The starting design is a 75-residue minibinder against phospholipase A2 from Streptomyces, an enzyme that hydrolyses phospholipids. It rests its third and fourth helices, and the loop between them, against a surface of target loops and helices.

Target: MSSSQRSSTDDHRTRGRFAVKNLYKAIPGAAIAGLMVVTSITPAVADSKVSSEQVSAQVSKSAKLKKMKSITSNSKASTARWFDTYSKKNKPSVKKYKFNWKTDGCSWAPDKIAGGYDFHNPCWRHDFGYRNYKKTVGKTAFRRDHKLRIDKAFLTDMRQVCNWKPWADPYTPAMRKKLKKSCNKTANKYYQAVRSFN

Starting design: MNFFKALPKLIKLNKKDFIKELKKLAKLAGVDEETAKIILEFLKEMPDKMSESAKRTIAKDFLSGFKSFAKYLKK

Backbone model:
């Protein structure tokens, strides 16, 4: 996140900050110290550029939505595909979609939580879903048709973070069990918070 | 605020004082008292005697989070 943004995303972030204060008071105790760019412009230029820019800029809305669904769905495979797509964001095969990759992490809550867990990447894929669907289909269609799936995918991503840490020393088995349980409780609270966002 | 300046002191402390110091740093980061108490409940599961290496790892995990929290609150 750069400084705050004044769009409907800004309302989302402002509401998120308020919800985050409540979440902090409820966060279990291992808290570790929280967008065509399609500005292709003017009809006259578009006609003269049809052959070359049309090849690069002619990803149909349908093709873009299909790709977005494949990388914002509620599954481990979709999460993996998102990261693969991000790793190729500057290659023509991905640049053609003109995705907004901007993220502020979990701007309405801390990214890093107790036990070394980090929700930055779950929040990033969630931000991606919100920013790109709102841009592509508008706020109303986003909320109606896509938001629930993207929010559920967020919960799944956070639960995978909570499962990831392969521990031994220094955390005892009892500490590992409690930290994982606390991580999952925090993930549920973050999920409930995003359910209230637009 | 550089929370990691506390690290050399933290790894020399016994369990009771290690937890007490982390609670103090959590409050300096802006973590509310209730959340800080929850942190302490989890840390009580540590063995009474831990190596400096173990304390360093645990402290880094918490100090990183405190930095993240303090940074978030300044937004």

On binder helix 3, Phe42 lies against target Lys178, Leu179 and Ser182, while Glu45 forms a salt bridge with target Lys178. The binder's loop meets target Thr172 and Met175. Helix 4 runs from target Pro170 and Tyr171, past Gly115 and Gly116, to Trp108. All structures and binding outcomes here are computed predictions, not measurements.

Each mutant is built on the baseline, the best design so far, and compared with it.

## Mutant 1: P47I

Binder Pro47, in the loop, rests on target Thr172. Would swapping in P47I be an upgrade for binding?

No, it is a predicted downgrade. The mutant has no reliable pose, but proline's rigid ring may help shape the connection between the helices.

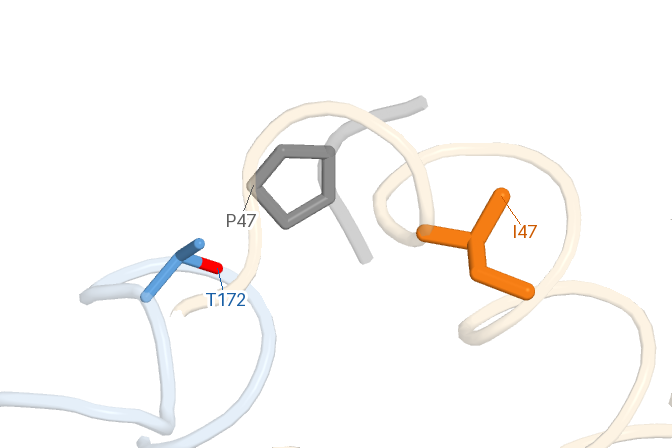
P47I beside target Thr172, overlaid on the baseline pose, with the old side chain gray, the new one orange and target residues blue. Throughout, dashed lines are the polar contacts of just the one model drawn; a bond that most other predictions lack is treated as absent in the text.

## Mutant 2: I38D, D61V, F66V

Binder Asp61, on helix 4, touches target Gly115 and Gly116 and hydrogen-bonds to Tyr171. Binder Ile38 and Phe66 make no consistent contact. Do I38D, D61V and F66V make a weaker binder?

Yes, weaker by prediction, with an uncertain placement. Valine cannot make aspartate's side-chain hydrogen bond, though either accompanying replacement could also contribute.

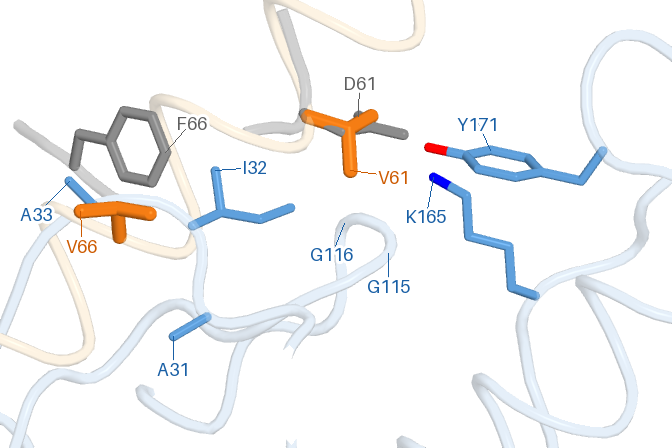
D61V and F66V on the baseline pose, with target Gly115, Gly116, Lys165 and Tyr171.

## Mutant 3: I39H, F69M, Y72N

On binder helix 4, Phe69 meets target Pro110, and Tyr72 lies against target Trp108 and Ala109, hydrogen-bonding to the Trp108 backbone. Binder Ile39 has no regular target partner. Where do I39H, F69M and Y72N belong: stronger, weaker or unchanged?

Weaker, as modelled. No dependable pose emerges. Asparagine may be too short to replace the tyrosine's contacts, but its effect is not isolated.

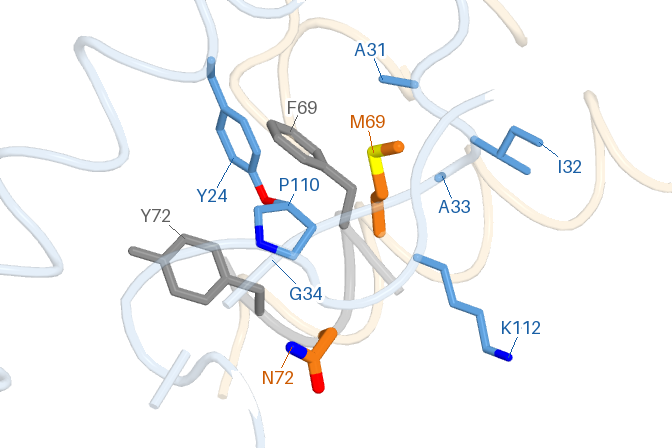
Y72N and F69M on the baseline pose, with target Tyr24, Pro110 and Lys112.

## Mutant 4: A54V

Binder Ala54, early in helix 4, sits against target Pro170. If A54V is made, does binding suffer?

Yes, predicted binding suffers, and the binder's position becomes uncertain. The space beside the proline may be tight for a branched side chain, and valine also suits helices less well than alanine.

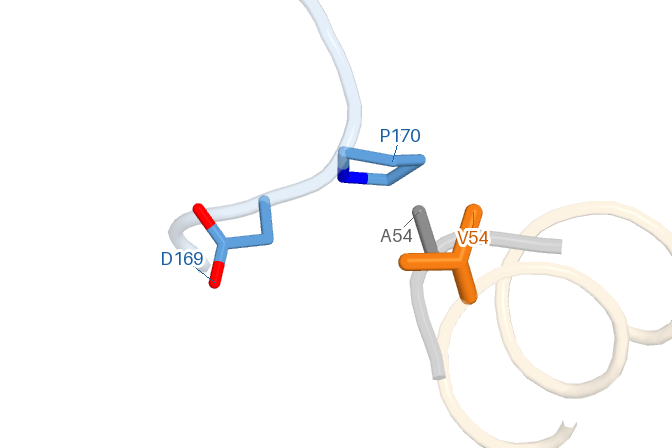
A54V with target Asp169 and Pro170.

## Mutant 5: K67E

Binder Lys67, on helix 4, makes no lasting contact with the target. What is the verdict on K67E?

Favourable: predicted binding improves, and this becomes the baseline. Glu67 has no steady partner either, but the binder shifts and its Phe42 reaches target Tyr171. Reversing the charge may help a lysine-rich binder approach a site bearing lysines of its own, although no direct contact shows this.

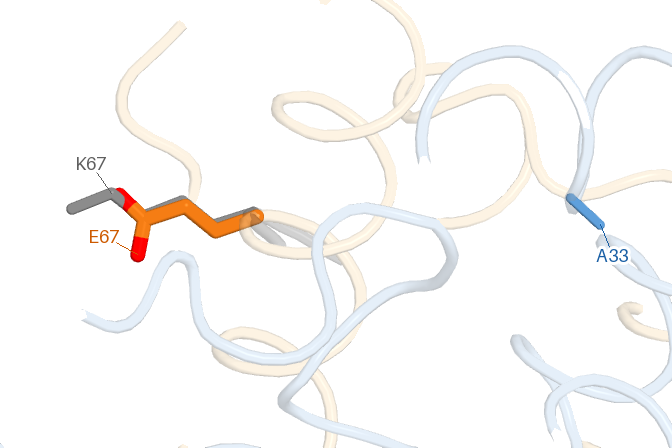
K67E with target Ala33.

## Mutant 6: F42V, E45W, Y72Q

Binder Phe42 now touches target Tyr171, Met175 and Leu179. Binder Glu45 pairs with target Lys178, and Tyr72 lies along target Trp108 to Pro110. Suppose F42V, E45W and Y72Q go in together. Is that an upgrade?

No, it is a large computed downgrade, with no trustworthy pose. Removing a salt bridge and the tyrosine ring is a plausible cause, but the replacements cannot be judged separately.

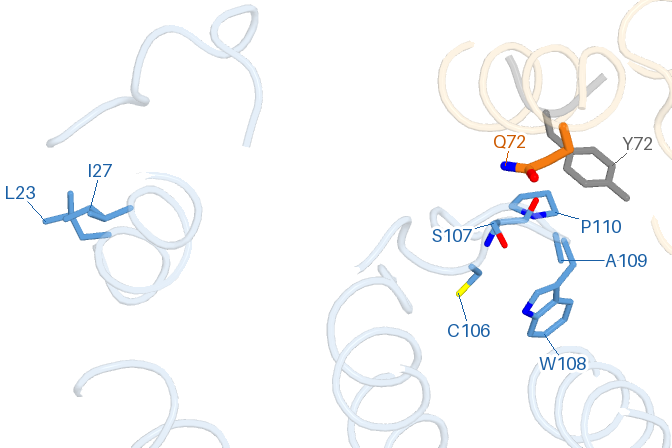
Y72Q with target Ser107, Trp108, Ala109 and Pro110.

## Mutant 7: T35H

Binder Thr35, on helix 3, has no consistent target contact. Does T35H weaken binding?

Yes, it is predicted to. The pose moves, yet His35 finds no regular partner, so the contacts leave this result unexplained.

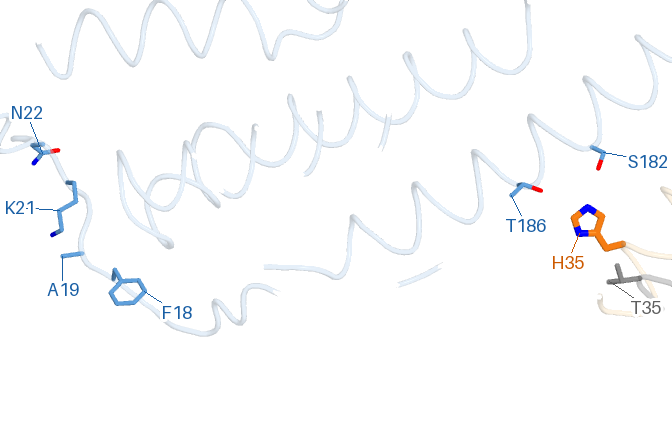
T35H with target Phe18, Asn22, Ser182 and Thr186.

## Mutant 8: G65Y, F66E, Y72I

On binder helix 4, Gly65 grazes target Lys112, Phe66 has no stable contact, and Tyr72 holds the target's Trp108 loop. Which bin fits G65Y, F66E and Y72I: stronger, weaker or no change?

Much weaker, by prediction, and the binder cannot be placed reliably. Isoleucine lacks tyrosine's ring and hydroxyl, while a bulky residue at binder position 65 may crowd the target loop. Either could matter, as could the added charge.

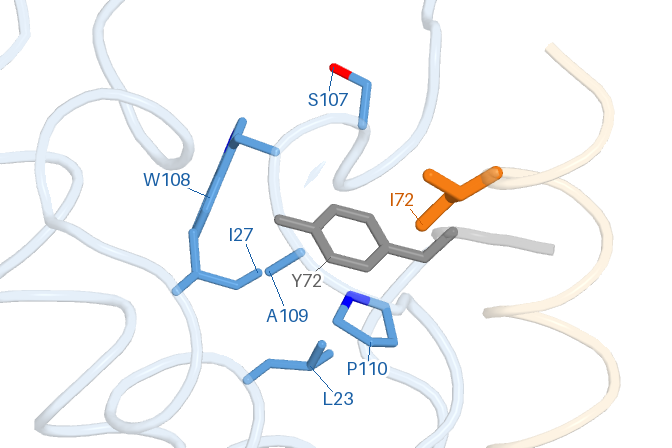
Y72I on the baseline pose, with target Trp108, Ala109 and Pro110.

## Mutant 9: I39V, F42I, L63A

Binder Phe42 lies against target Tyr171, Met175 and Leu179, while binder Ile39 and Leu63 lack steady contacts. What is the verdict on I39V, F42I and L63A?

Very favourable: modelled binding improves greatly, and all three enter the baseline. Binder Ile42 meets target Lys178 and Leu179, and Val39 brushes target Ala114. The binder resettles, bringing its Glu45 against target Ala174 and Met175 and its Pro47 against target Thr172. Smaller side chains may together let helix 3 and the loop sit more snugly.

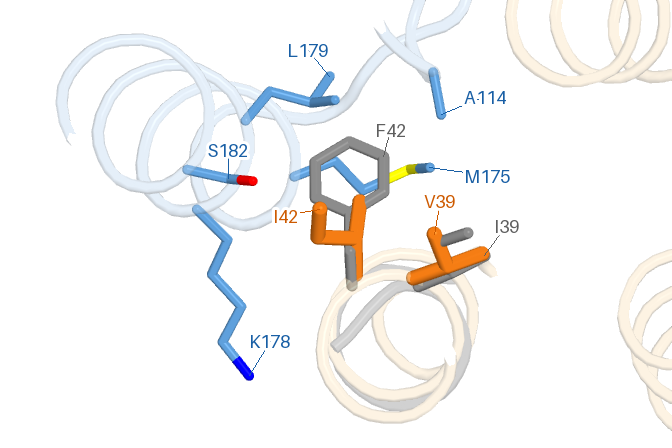
F42I and I39V, with the old binder overlaid on the new pose, beside target Ala114, Met175, Lys178 and Leu179.

## Mutant 10: I42V, A63L, F69M

Binder Ile42 touches target Lys178 and Leu179, Phe69 touches target Pro110, and Ala63 has no regular partner. Would binding suffer with I42V, A63L and F69M?

No, it is expected to improve, and this mutant becomes the baseline. Binder Val42 adds target Met175 to its contacts and Met69 keeps target Pro110, though Phe62 loses target Leu179. The restored Leu63 makes no steady contact.

Valine may fit the target helix better, but the gain belongs to the set. Val42 and Met69 appear in weaker mutants 6 and 3, respectively, which suggests that their companions or surroundings account for those losses.

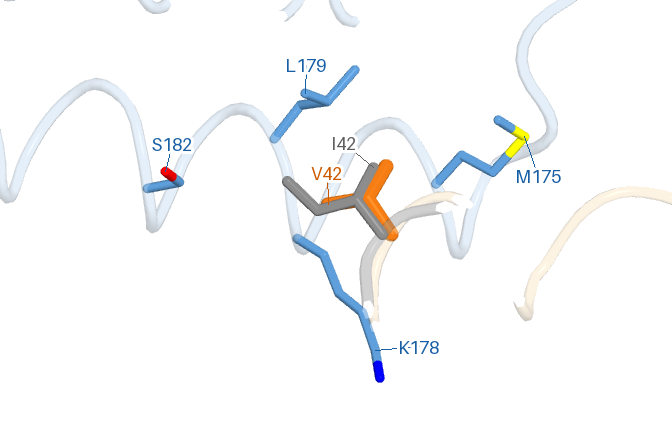
I42V with target Met175, Lys178, Leu179 and Ser182.

## Mutant 11: V39F, V42I, D61L

Binder Val39 skims target Ala114, and Val42 sits against target Met175, Lys178 and Leu179. Binder Asp61 now forms a salt bridge with target Lys165, a hydrogen bond with Tyr171, and backbone hydrogen bonds with Gly115 and Gly116. Would V39F, V42I and D61L be an upgrade?

No, a steep predicted downgrade. In the shifted pose, binder Phe39 rests on target Ala114, but Ile42 lacks the Met175 contact and Phe62 leaves target Gly115. Leu61 touches the target glycines and Tyr171, yet keeps only the backbone bond to Gly115. Losing aspartate's polar interactions is a likely contributor.

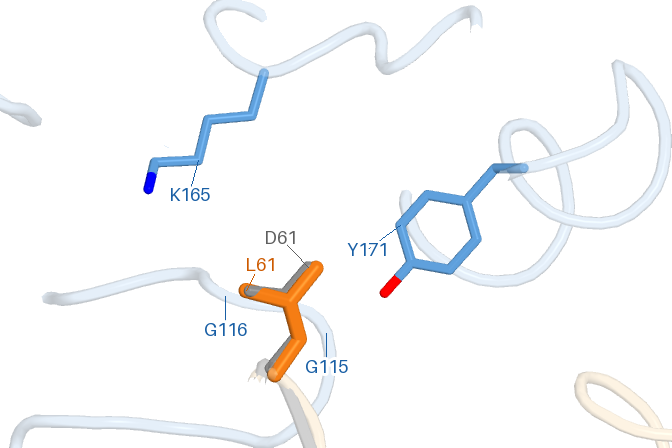
D61L with target Gly115, Gly116, Lys165 and Tyr171.

## Mutant 12: F62H

Binder Phe62, on helix 4, covers target Ala114 and Gly115. Does F62H make this a weaker binder?

Yes, far weaker in the prediction, with no settled pose. Because this replacement stands alone, the loss traces to position 62. Histidine is smaller and more polar, and probably covers these small loop residues less well than a phenyl ring.

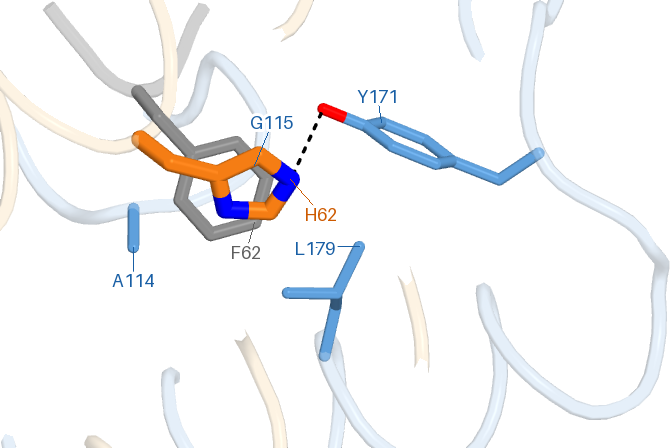
F62H with target Ala114, Gly115, Tyr171 and Leu179.

## Mutant 13: E34F, M46Y, D61S

Binder Glu34, on helix 3, forms a salt bridge with target Lys185. Binder Met46, in the loop, touches target Met175, and Asp61 bonds to target Lys165, Tyr171 and the glycines. Are E34F, M46Y and D61S strengthening, weakening or neutral?

Strongly weakening, as computed. The pose is unresolved, but removing the acidic partners of Lys165 and Lys185 could explain the drop. Tyrosine may also fit poorly where flexible methionine sits.

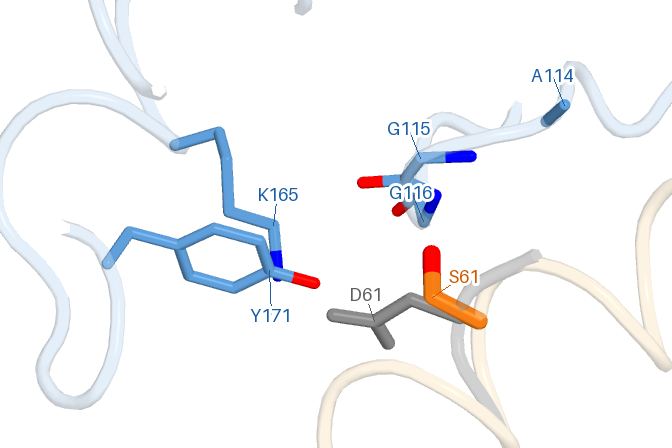
D61S on the baseline pose, with target Gly115, Gly116, Lys165 and Tyr171.

## Mutant 14: M50I, I58L, D61L

Binder Met50, in the loop, touches target Pro170. On helix 4, Ile58 meets target Pro170 and Tyr171, beside Asp61 and its polar network. If M50I, I58L and D61L are made, does binding suffer?

Yes, modelled binding suffers badly. Binder Leu58 preserves the isoleucine's contacts and Ile38 gains target Ser182, but Ile50 no longer holds target Pro170. Leu61 again gives up the bonds to target Lys165, Tyr171 and Gly116. The repetition points to Asp61 as important, although it is not replaced alone.

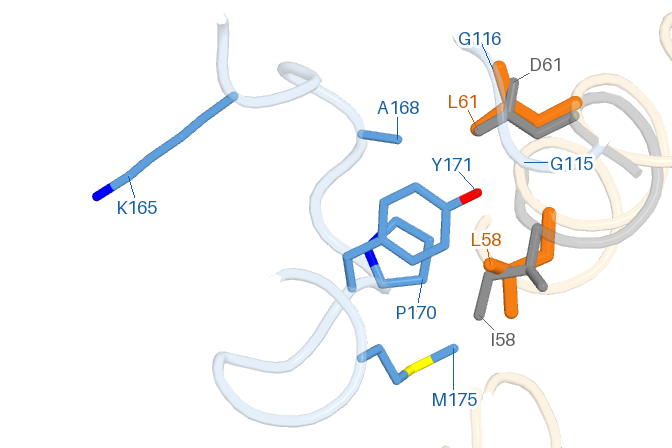
D61L and I58L with target Gly115, Gly116, Lys165, Pro170 and Tyr171.

## Mutant 15: R56K, F62I, G65A

On binder helix 4, Phe62 covers target Ala114 and Gly115, Gly65 lightly meets target Lys112 to Ala114, and Arg56 has no steady partner. What is the verdict on R56K, F62I and G65A?

Unfavourable, with much weaker predicted binding. Binder Ala65 rests on target Ala114, but Ile62 only grazes Ala114 and Tyr171. Binder Asp61 trades its backbone-to-backbone bond with target Gly115 for another hydrogen bond to that backbone, and its packing moves from Gly116 to Tyr171. The salt bridge from binder Glu34 to target Lys185 disappears. As with F62H, losing the phenyl ring is a likely cause, though the added methyl at 65 may contribute.

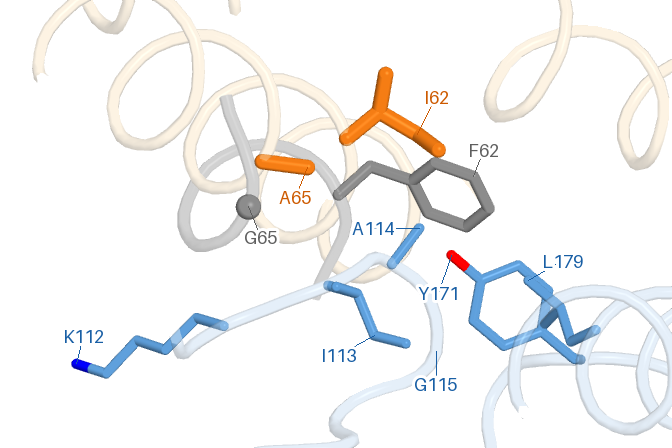
F62I and G65A with target Lys112, Ile113, Ala114, Gly115 and Tyr171.

## What this target wants

The best design is mutant 10, predicted to bind far better than the start, with a confidently modelled interface. It carries I39V, F42V, K67E and F69M.

Final design: MNFFKALPKLIKLNKKDFIKELKKLAKLAGVDEETAKIVLEVLKEMPDKMSESAKRTIAKDFLSGFESMAKYLKK

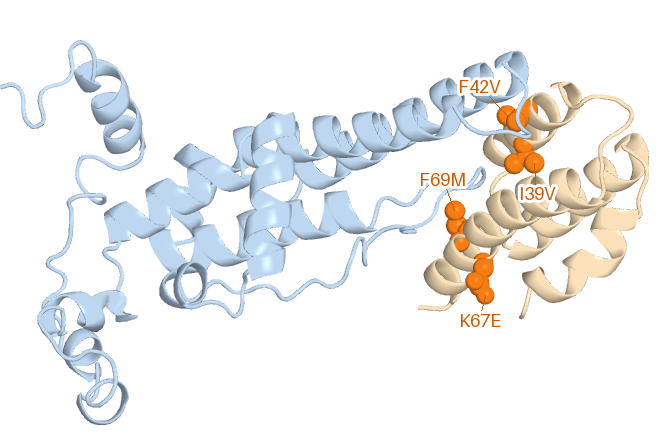
The final complex, with the target pale blue, the binder pale orange and side chains that differ from the start as orange spheres.

Along binder helix 4, the predictions favour aspartate at 61, facing target Lys165, Tyr171 and the glycine loop, and phenylalanine at 62, over target Ala114 and Gly115. They favour a small alanine at 54 beside target Pro170, and glutamate over lysine at 67. Tyr72 against target Trp108 also appears worth keeping, though its evidence, like that for Asp61, comes from combined replacements. Methionine serves at 69, against target Pro110.

On helix 3 and the loop, the predictions favour compact hydrophobic residues at 39 and 42, the latter facing target Met175, Lys178 and Leu179. The best design also keeps glutamates at 34 and 45 opposite target Lys185 and Lys178, methionines at 46 and 50, and proline at 47.

The replacements to avoid, on these predictions, are those that remove acidic partners of the target's lysines, give up Phe62 or Tyr72, or put histidine at 35, isoleucine at 47 or valine at 54.